Side-chain edits in a nanobody against a polymorphic toxin domain

The target was a polymorphic toxin type 50 domain-containing protein from Actinomycetes, and the sequence used may represent just one of its domains. Its binding site combined several loops with strands bearing aromatic and other nonpolar side chains. The binder was a 116-residue nanobody.

Target sequence: MPKVNSTISRQKQDRHILGGNGYRGGGYFNSHADAQAVLDAYQAGTAEIMGITKTGNIQIRVPSVVGYDNNPGMNRFGVPTNIFMIKGTKSPSVVPMNPQASAP

Starting nanobody: QVQLQESGGGLVQAGGSLRLSCAASGNSVSGLNMGWYRQAPGKEREFVAGIIRTVLFYADSVKGRFTISRDNAKNTVYLQMNSLKPEDTAVYYCAARPRIGTEDYWGQGTQVTVSS

Computed backbone of the complex, before any changes:
Amino acid sequence: MPKVNSTISRQKQDRHILGGNGYRGGGYFNSHADAQAVLDAYQAGTAEIMGITKTGNIQIRVPSVVGYDNNPGMNRFGVPTNIFMIKGTKSPSVVPMNPQASAP
Amino acid sequence: QVQLQESGGGLVQAGGSLRLSCAASGNSVSGLNMGWYRQAPGKEREFVAGIIRTVLFYADSVKGRFTISRDNAKNTVYLQMNSLKPEDTAVYYCAARPRIGTEDYWGQGTQVTVSS
């Protein structure tokens, strides 16, 4: 499995916190602690790895963490999800995804 | 169960303004993700504006012209529509999603007609 730094990049993660600095829409968490919990589950090997994208991002299911998918044009407006994308390795961030997303 | 009732639609000349209201019952609007959608004849329904907690969202076609707001005391969400264009002509629907749960609730719609 890809090596990923153990700590979420707070600056990058702000783009995926509801009302956070630079947030312009898309999937979000209510807090940075929830994003860190997803990364912690990845590092602990306790989550379901759904797959790895061609660009190296990790799609993961973490039932113990709730994030929110947000794609209003597709009628998903703040929809709870346990499916996430871990992006980046040295400065990781986590994006909640469609709760019905299939493996990449 | 959430019930939604839109009002405030009508006929307006281009460049004019209207304010739509969506009165909710059965749940507080403060606990809902609220949105406005519209559908013109022969077209698919499209997103217009939405609010989650205090964060506002707008379709690119309405940014700078439309404003969504919420009045918790009146349990109502508003869509202020300024600088209206004939392209804004549609039936406008209020939609709500409780932050807990999977169900969407929709109003019956209100007609907005913008004449040139």
């Amino acid at each position: 499995m890809p090596k990923v730094n153990s700590t979420i990049s707070r600056q990058k993660q702000d783009r995926h916190i509801l009302g956070g600095n630079g947030y312009r829409g898309g999937g979000y968490f209510n807090s940075h602690a929830d994003a860190q919990a997803v990364l912690d589950a990845y590092q602990a090997g306790t989550a379901e790895i759904m797959g790895i994208t061609k660009t190296g991002n990790i799609q993961i299911r973490v039932p113990s963490v709730v994030g929110y998918d947000n794609n209003p044009g597709m009628n998903r407006f703040g929809v709870p999800t346990n499916i996430f994308m871990i992006k980046g390795t040295k400065s990781p961030s986590v994006v909640p995804m469609n709760p019905q997303a299939s493996a990449p | 169960q959430v019930q939604l009732q839109e009002s405030g639609g009508g006929l307006v000349q281009a460049g004019g303004s209207l304010r739509l209201s969506c009165a909710a019952s059965g749940n507080s609007v403060s606990g809902l993700n609220m949105g406005w959608y519209r559908q013109a004849p022969g077209k698919e329904r499209e997103f217009v504006a939405g609010i989650i907690r205090t964060v506002l969202f707008y379709a690119d076609s309405v940014k700078g012209r439309f404003t969504i707001s919420r009045d918790n005391a009146k349990n109502t969400v508003y869509l202020q529509m300024n600088s209206l264009k004939p392209e804004d002509t549609a039936v406008y629907y209020c939609a709500a999603r409780p932050r807990i749960g999977t169900e969407d609730y929709w109003g019956q719609g209100t007609q907005v007609t913008v004449s040139s």

Residues are numbered sequentially along each chain, not by an antibody scheme. All structures and binding outcomes were estimated by computation, and none was measured.

The starting nanobody met the target's Leu18, Tyr23, Tyr28 and Phe77 largely through CDR2, its second complementarity-determining loop. CDR1 reached the target backbone at Phe77 and Gly78, CDR3 reached Val79, and the framework met Pro72. Each mutant was made from, and compared with, the best design so far, called the reference.

1. In Asn33Leu + Phe57Leu, the original Asn33 of CDR1 had rested on the target's Phe77 and hydrogen-bonded to the backbone of Phe77 and Gly78. Phe57 of CDR2 had lain against the target's Tyr23 and Phe77. With both edits made, binding was predicted to be far poorer, and no reliable complex emerged. Leucine offers neither a hydrogen-bonding amide nor an aromatic ring, so either loss could have mattered.

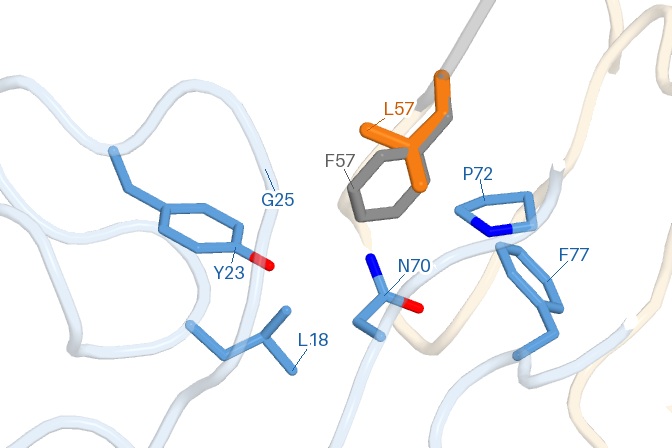
Phe57Leu is laid onto the earlier pose near target Tyr23 and Phe77, with the old side chain gray, the new one orange and target residues blue. Each close-up shows one of several predicted models, with close polar atoms joined by dashes; the description keeps to bonds found in a majority of the models.

2. Phe57Trp enlarged the binder ring that lay against the target's Tyr23 and Phe77. Binding was evaluated for this edit, which hurt it severely in the prediction. The mutant could not be placed on the target with confidence. Tryptophan is also aromatic, but its double ring probably fitted this space poorly.

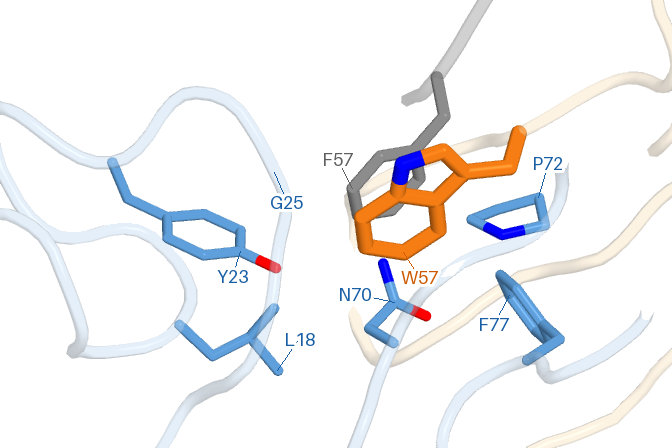
Phe57Trp is shown with target Leu18, Tyr23, Asn70 and Phe77.

3. Met34Leu + Arg53Asn replaced a CDR1 methionine that grazed the target's Phe77 and a CDR2 arginine that leaned on its Leu18 and hydrogen-bonded to its Asn30. The bottom line was poorer predicted binding. Leu34 still grazed Phe77, while the shorter Asn53 lost the hydrogen bond and only brushed Leu18. That loss of reach was visible, but the cost could equally have come from changing how position 34 fitted within the nanobody.

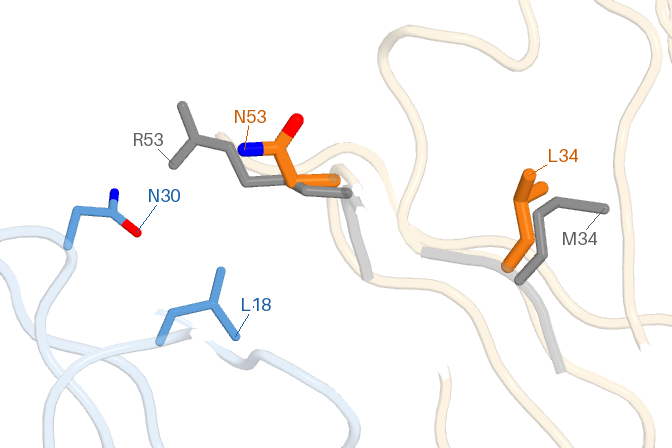
Arg53Asn and Met34Leu are shown with target Leu18 and Asn30.

4. Ile52Ser + Val55Ile changed CDR2, where Ile52 had nestled among the target's Leu18, Tyr28 and Phe77, and Val55 had touched Leu18. If these edits were made, binding was likely to be poorer. Ser52 kept Leu18 and hydrogen-bonded to Tyr28 but left Phe77, while Ile55 added the target's Gly19. Elsewhere, hydrogen bonds to the target's Tyr28 and Asn75 appeared, and those to its Phe77 and Pro72 backbone vanished. The new polar contacts may not have repaid the lost nonpolar bulk at position 52.

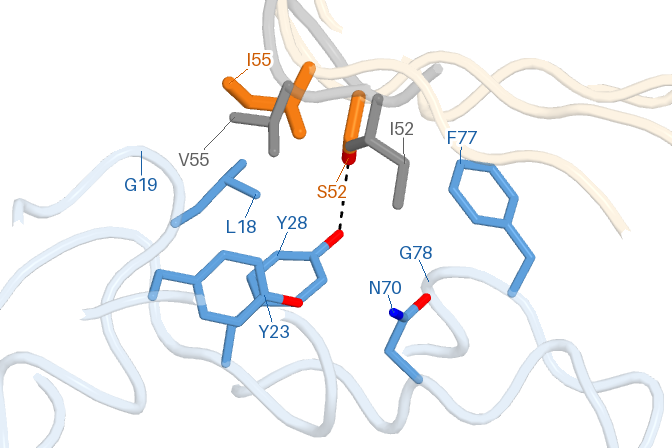
Ile52Ser and Val55Ile are shown with target Leu18, Gly19, Tyr28 and Phe77.

5. Arg53Lys + Ile100Leu altered the arginine that met the target's Leu18 and Asn30, and a CDR3 isoleucine with no lasting target contact. On evaluation, the pair helped predicted binding, and this mutant became the reference. Lys53 stayed against Leu18, though without the Asn30 bond in this model, and Leu100 lightly touched the target's Tyr68 and Pro80. Leucine branches farther from the backbone and may have reached that nonpolar patch more easily, but neither edit was tested alone.

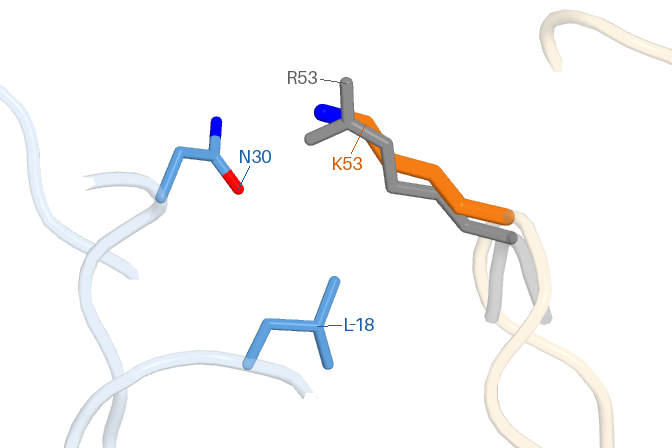
Arg53Lys is shown with target Leu18 and Asn30.

6. In Ile51Gly + Arg97Met, Ile51 of CDR2 had only skimmed the target's Phe77. Arg97 of CDR3 had lain against the target's Val79 and hydrogen-bonded to the backbone of Asn75. The net result was far poorer predicted binding, with no dependable pose. Methionine could not donate arginine's hydrogen bonds, and glycine may have loosened the base of CDR2.

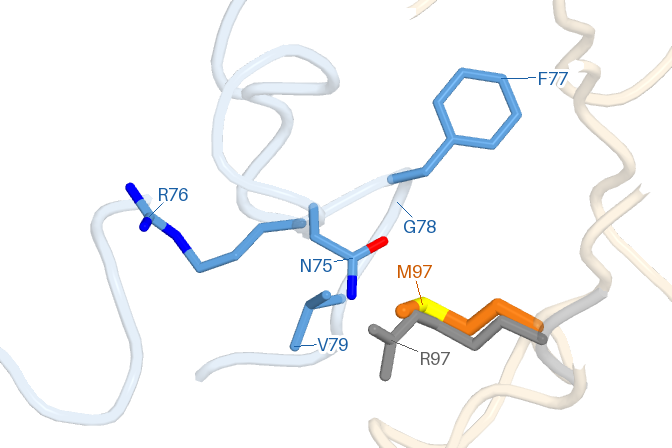
Arg97Met is laid onto the earlier pose near target Asn75, Phe77, Gly78 and Val79.

7. Gly31Ser added a small polar side chain at a CDR1 position with no persistent target contact. With this edit, binding was expected to be better, and the mutant became the reference. Ser31 made no stable contact either, and hydrogen bonds from the binder's Tyr37 to the target's Pro72 backbone and from its Asp104 to the target's Asn75 disappeared. The contacts did not explain the gain, although serine may have restrained a flexible loop.

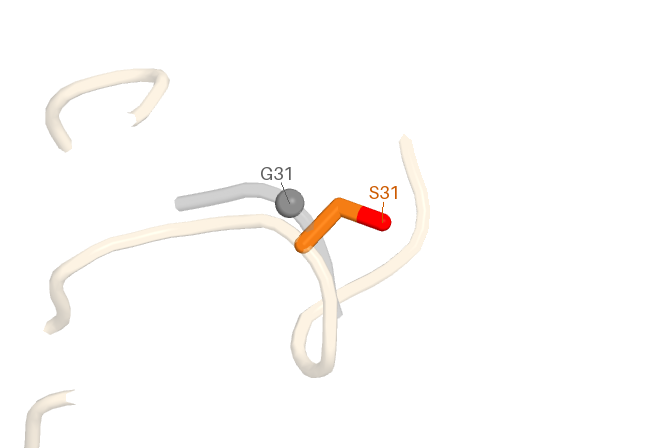
Gly31Ser is shown with no target residue close enough to be drawn.

8. Phe57Gly removed the side chain that met the target's Tyr23 and Phe77. When binding was evaluated, the edit hurt the prediction greatly. The nanobody shifted, leaving Gly57 in faint contact with the target's Pro72 and Phe77. The binder's Phe47 gained the target's Asn75, but its Asn33, Val55 and Arg97 lost their holds on Gly78, Leu18 and Val79, respectively. The ring apparently helped position the whole binder.

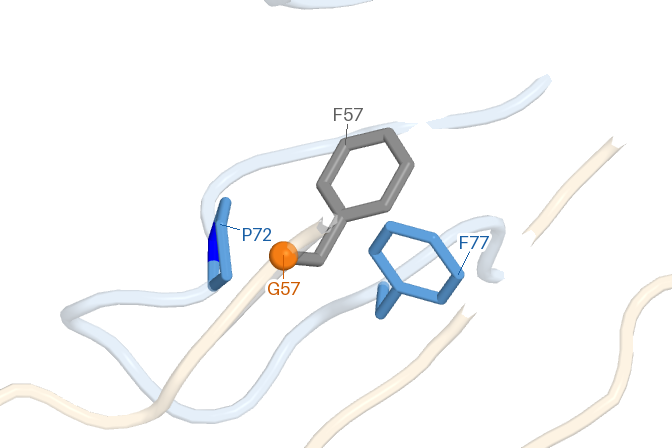
Phe57Gly is shown near target Pro72 and Phe77, with the old binder laid onto the new pose.

9. Ile52Arg + Leu100Ser replaced the isoleucine seated among the target's Leu18, Tyr28 and Phe77, and the leucine that brushed its Tyr68. The bottom line was much poorer predicted binding, and no convincing complex formed. A long, charged arginine probably suited the nonpolar cluster badly, while serine gave up nonpolar surface near Tyr68.

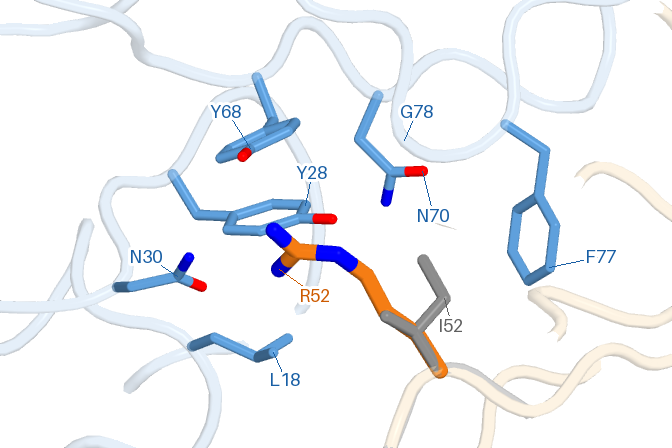
Ile52Arg is laid onto the earlier pose near target Leu18, Tyr28 and Phe77.

10. Phe57Gln exchanged the ring beside the target's Tyr23 and Phe77 for a flexible amide. If this edit was made, binding was likely to be far poorer. The modelling found no trustworthy placement. Glutamine had length, but presumably lacked the flat nonpolar face needed against these aromatic neighbors.

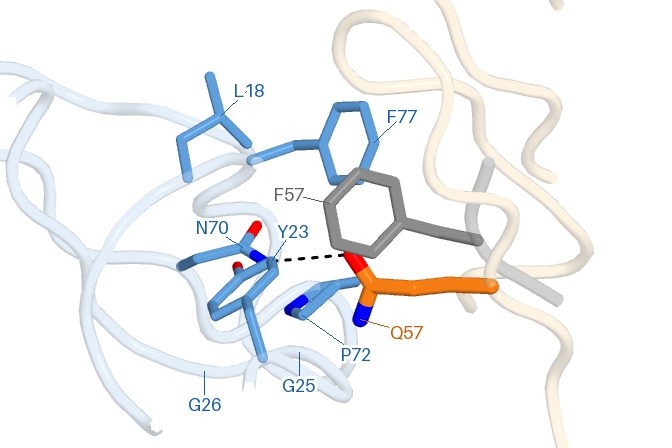
Phe57Gln is shown with target Tyr23, Gly25, Asn70 and Phe77.

11. Phe57Leu, now alone, again replaced the binder's contact with the target's Tyr23 and Phe77. Evaluation showed that it hurt predicted binding badly. Leu57 made only glancing contacts with the target's Tyr23, Arg24, Gly25, Asn70 and Phe77. The binder's Trp106 gained the target's Asn75, but its Asn33 lost the bond to the Gly78 backbone. Nonpolar character seemed insufficient without the ring's shape, and this edit could have accounted for much of the loss in mutant 1.

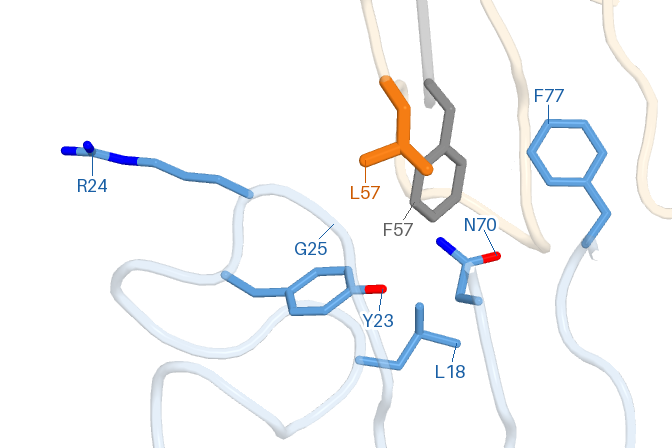
Phe57Leu is shown with target Tyr23, Arg24, Gly25, Asn70 and Phe77.

12. Arg99Pro + Gly101Glu changed CDR3, where Arg99 had grazed the target's Tyr68 and Pro80 and Gly101 had made no regular contact. The net result was improved predicted binding, making this mutant the reference. Pro99 lightly touched the target's Tyr68, Gly78 and Pro80, and Glu101 brushed Pro80. The binder's Arg97 gained hydrogen bonds to the target backbone at Phe77 and Gly78, while its Asn33 lost the one to Phe77. Adding proline and removing glycine both restrict a backbone, so together they may have shaped the loop to present Arg97.

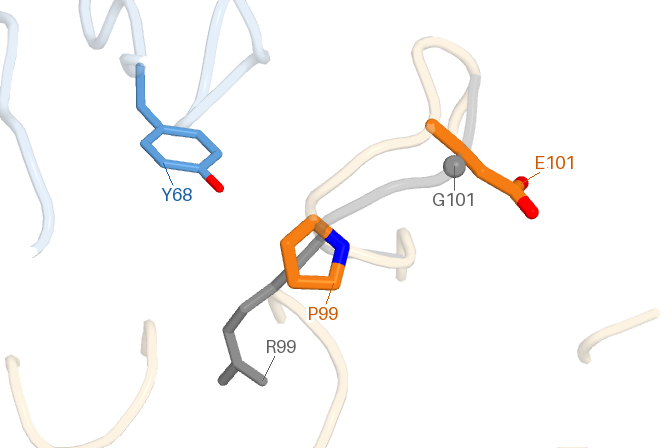
Arg99Pro and Gly101Glu are shown with target Tyr68.

13. Phe57Leu + Glu101Met replaced the ring against the target's Tyr23 and Phe77 and the glutamate at the edge of its Pro80. With these edits, binding was expected to be far poorer. Leu57 met the target's Gly25 and Phe77, the binder's Val55 picked up Tyr23, and Met101 remained peripheral. Both Asn33 and Arg97 of the binder lost their bonds to the target's Gly78 backbone. Given mutant 11, the missing ring was the likelier cause.

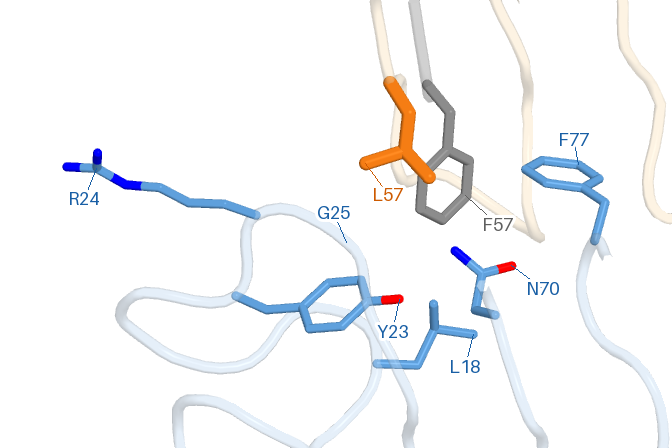
Phe57Leu is shown with target Tyr23, Gly25 and Phe77.

14. In Gly50Glu + Leu100Ile, Gly50 of CDR2 had been just within reach of the target's Phe77, and Leu100 had by now settled against its Tyr68. Binding was evaluated for the pair, which hurt it severely in the prediction and left the pose uncertain. Isoleucine at 100 had been compatible with the starting complex, so suspicion fell more on glutamate, which may have crowded a charge against Phe77.

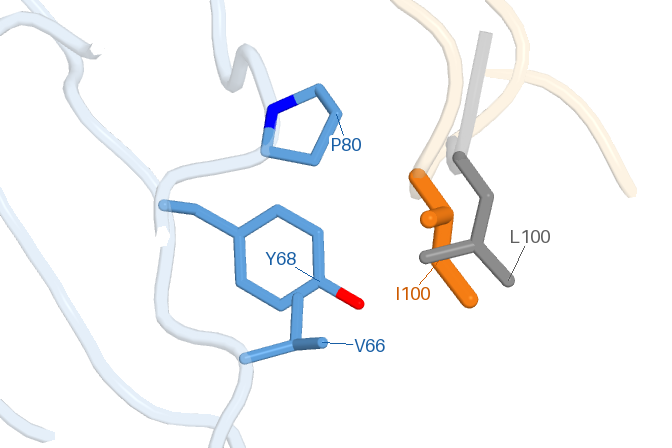
Leu100Ile is laid onto the earlier pose near target Val66, Tyr68 and Pro80.

15. Val55Leu + Glu101Val changed the valine resting on the target's Leu18 and the glutamate skimming its Pro80. The bottom line was far poorer predicted binding. Leu55 kept Leu18 and added the target's Tyr23, and Val101 still skimmed Pro80. However, the binder's Arg97 lost contact with the target's Val79, as did its Leu100 with Tyr68. Either extra bulk at 55 or a branched residue at 101 may have displaced CDR3.

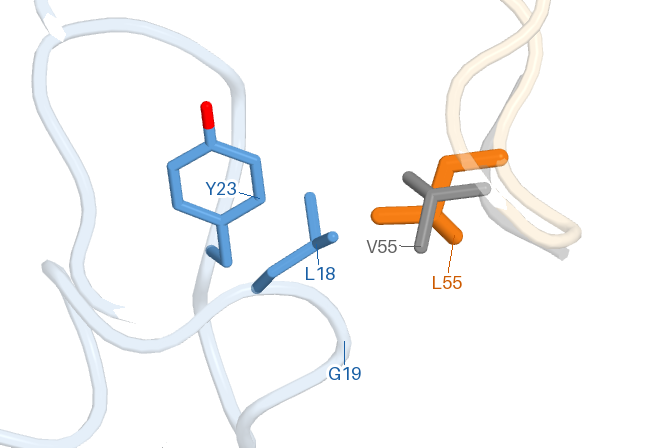
Val55Leu is shown with target Leu18, Gly19 and Tyr23.

16. Phe57His put a smaller, polar ring in place of the one contacting the target's Tyr23 and Phe77. If this edit was made, binding was likely to be much poorer. His57 kept Phe77 and hydrogen-bonded to the target's Asn70 but lost Tyr23, and the binder's Arg97 parted from the target's Val79. The hydrogen bond apparently could not replace a nonpolar ring spanning both aromatic residues.

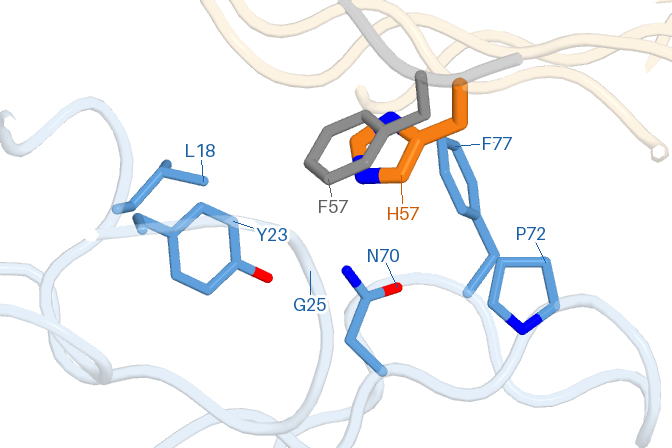
Phe57His is shown with target Tyr23, Asn70 and Phe77.

17. In Lys53Arg + Glu103Pro, the reference's Lys53 had leaned on the target's Leu18 and hydrogen-bonded to its Asn30, while Glu103 of CDR3 had no sustained target contact. On evaluation, the pair hurt predicted binding. Arg53 preserved both interactions and Pro103 stayed clear of the target, so the contacts offered no explanation. Proline may have constrained CDR3 unfavorably here.

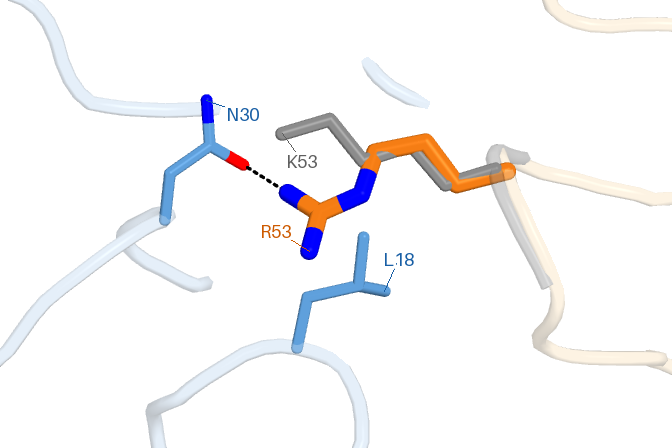
Lys53Arg is shown with target Leu18 and Asn30.

18. Lys53Asn shortened the binder side chain that reached the target's Leu18 and Asn30. The net result was essentially unaffected predicted binding, and the reference was kept. Asn53 merely brushed Leu18 and made no bond to Asn30. Those contacts therefore seemed dispensable, which cast some suspicion on Met34Leu in mutant 3, although the background differed.

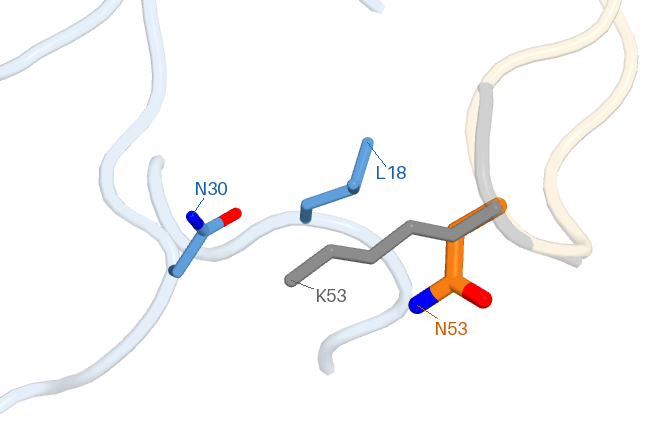
Lys53Asn is shown with target Leu18 and Asn30.

19. Lys53Arg + Thr102Val changed the same lysine, beside the target's Leu18 and Asn30, and a CDR3 threonine with no consistent target contact. With these edits, binding was expected to be comparable, and the reference stood. Arg53 kept Leu18 without bonding to Asn30, and Val102 just reached the target's Pro80. Position 53 again appeared tolerant, which pointed toward proline as the problem in mutant 17 without proving it.

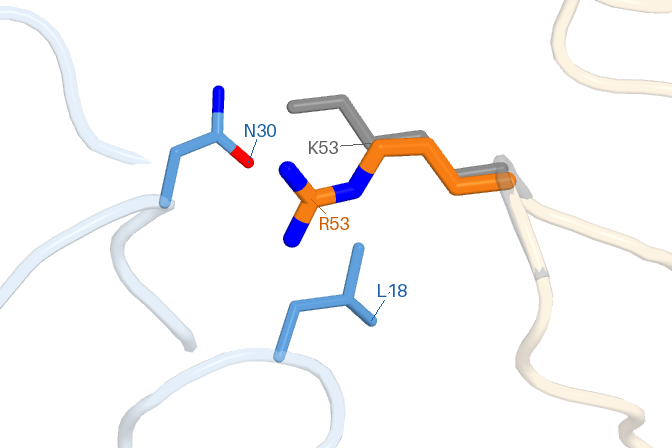
Lys53Arg is shown with target Leu18 and Asn30.

The best design was mutant 12, carrying Gly31Ser + Arg53Lys + Arg99Pro + Ile100Leu + Gly101Glu. Its interface was modelled with confidence, and its predicted binding was far better than that of the starting nanobody.

Final nanobody: QVQLQESGGGLVQAGGSLRLSCAASGNSVSSLNMGWYRQAPGKEREFVAGIIKTVLFYADSVKGRFTISRDNAKNTVYLQMNSLKPEDTAVYYCAARPPLETEDYWGQGTQVTVSS

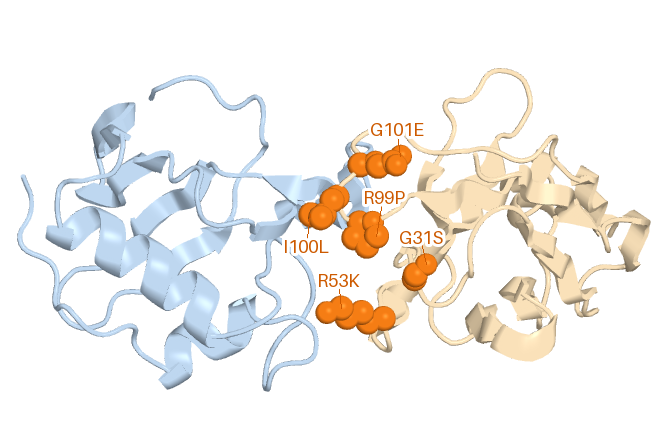
The whole final complex is shown with the target pale blue, the binder pale orange and the side chains that differ from the start as orange spheres.

The predictions favored a binder built around the target's Phe77. The clearest requirement was phenylalanine at binder position 57, spanning the target's Tyr23 and Phe77. Tryptophan, leucine, histidine, glutamine and glycine all fared far worse. In the final model, the binder's nonpolar Ile52 met the target's Tyr28 and Phe77, its Phe47 covered Pro72 and Phe77, and its compact Val55 rested on Leu18. The target backbone at Phe77 and Gly78 was served by hydrogen-bond donors, the binder's Asn33 and Arg97, with the arginine also lying against Val79.

Around this core, the predictions favored Ser31 in CDR1 and a CDR3 carrying Pro99, Leu100 and Glu101, with the leucine against the target's Tyr68. Binder position 53 accepted lysine, arginine or asparagine. The main edit to avoid was any of the tested replacements of Phe57. On the weaker evidence of paired edits, the predictions also argued against polar or charged residues at 52, glutamate at 50, glycine at 51, larger side chains at 55, proline at 103, and removing the donors at 33 and 97.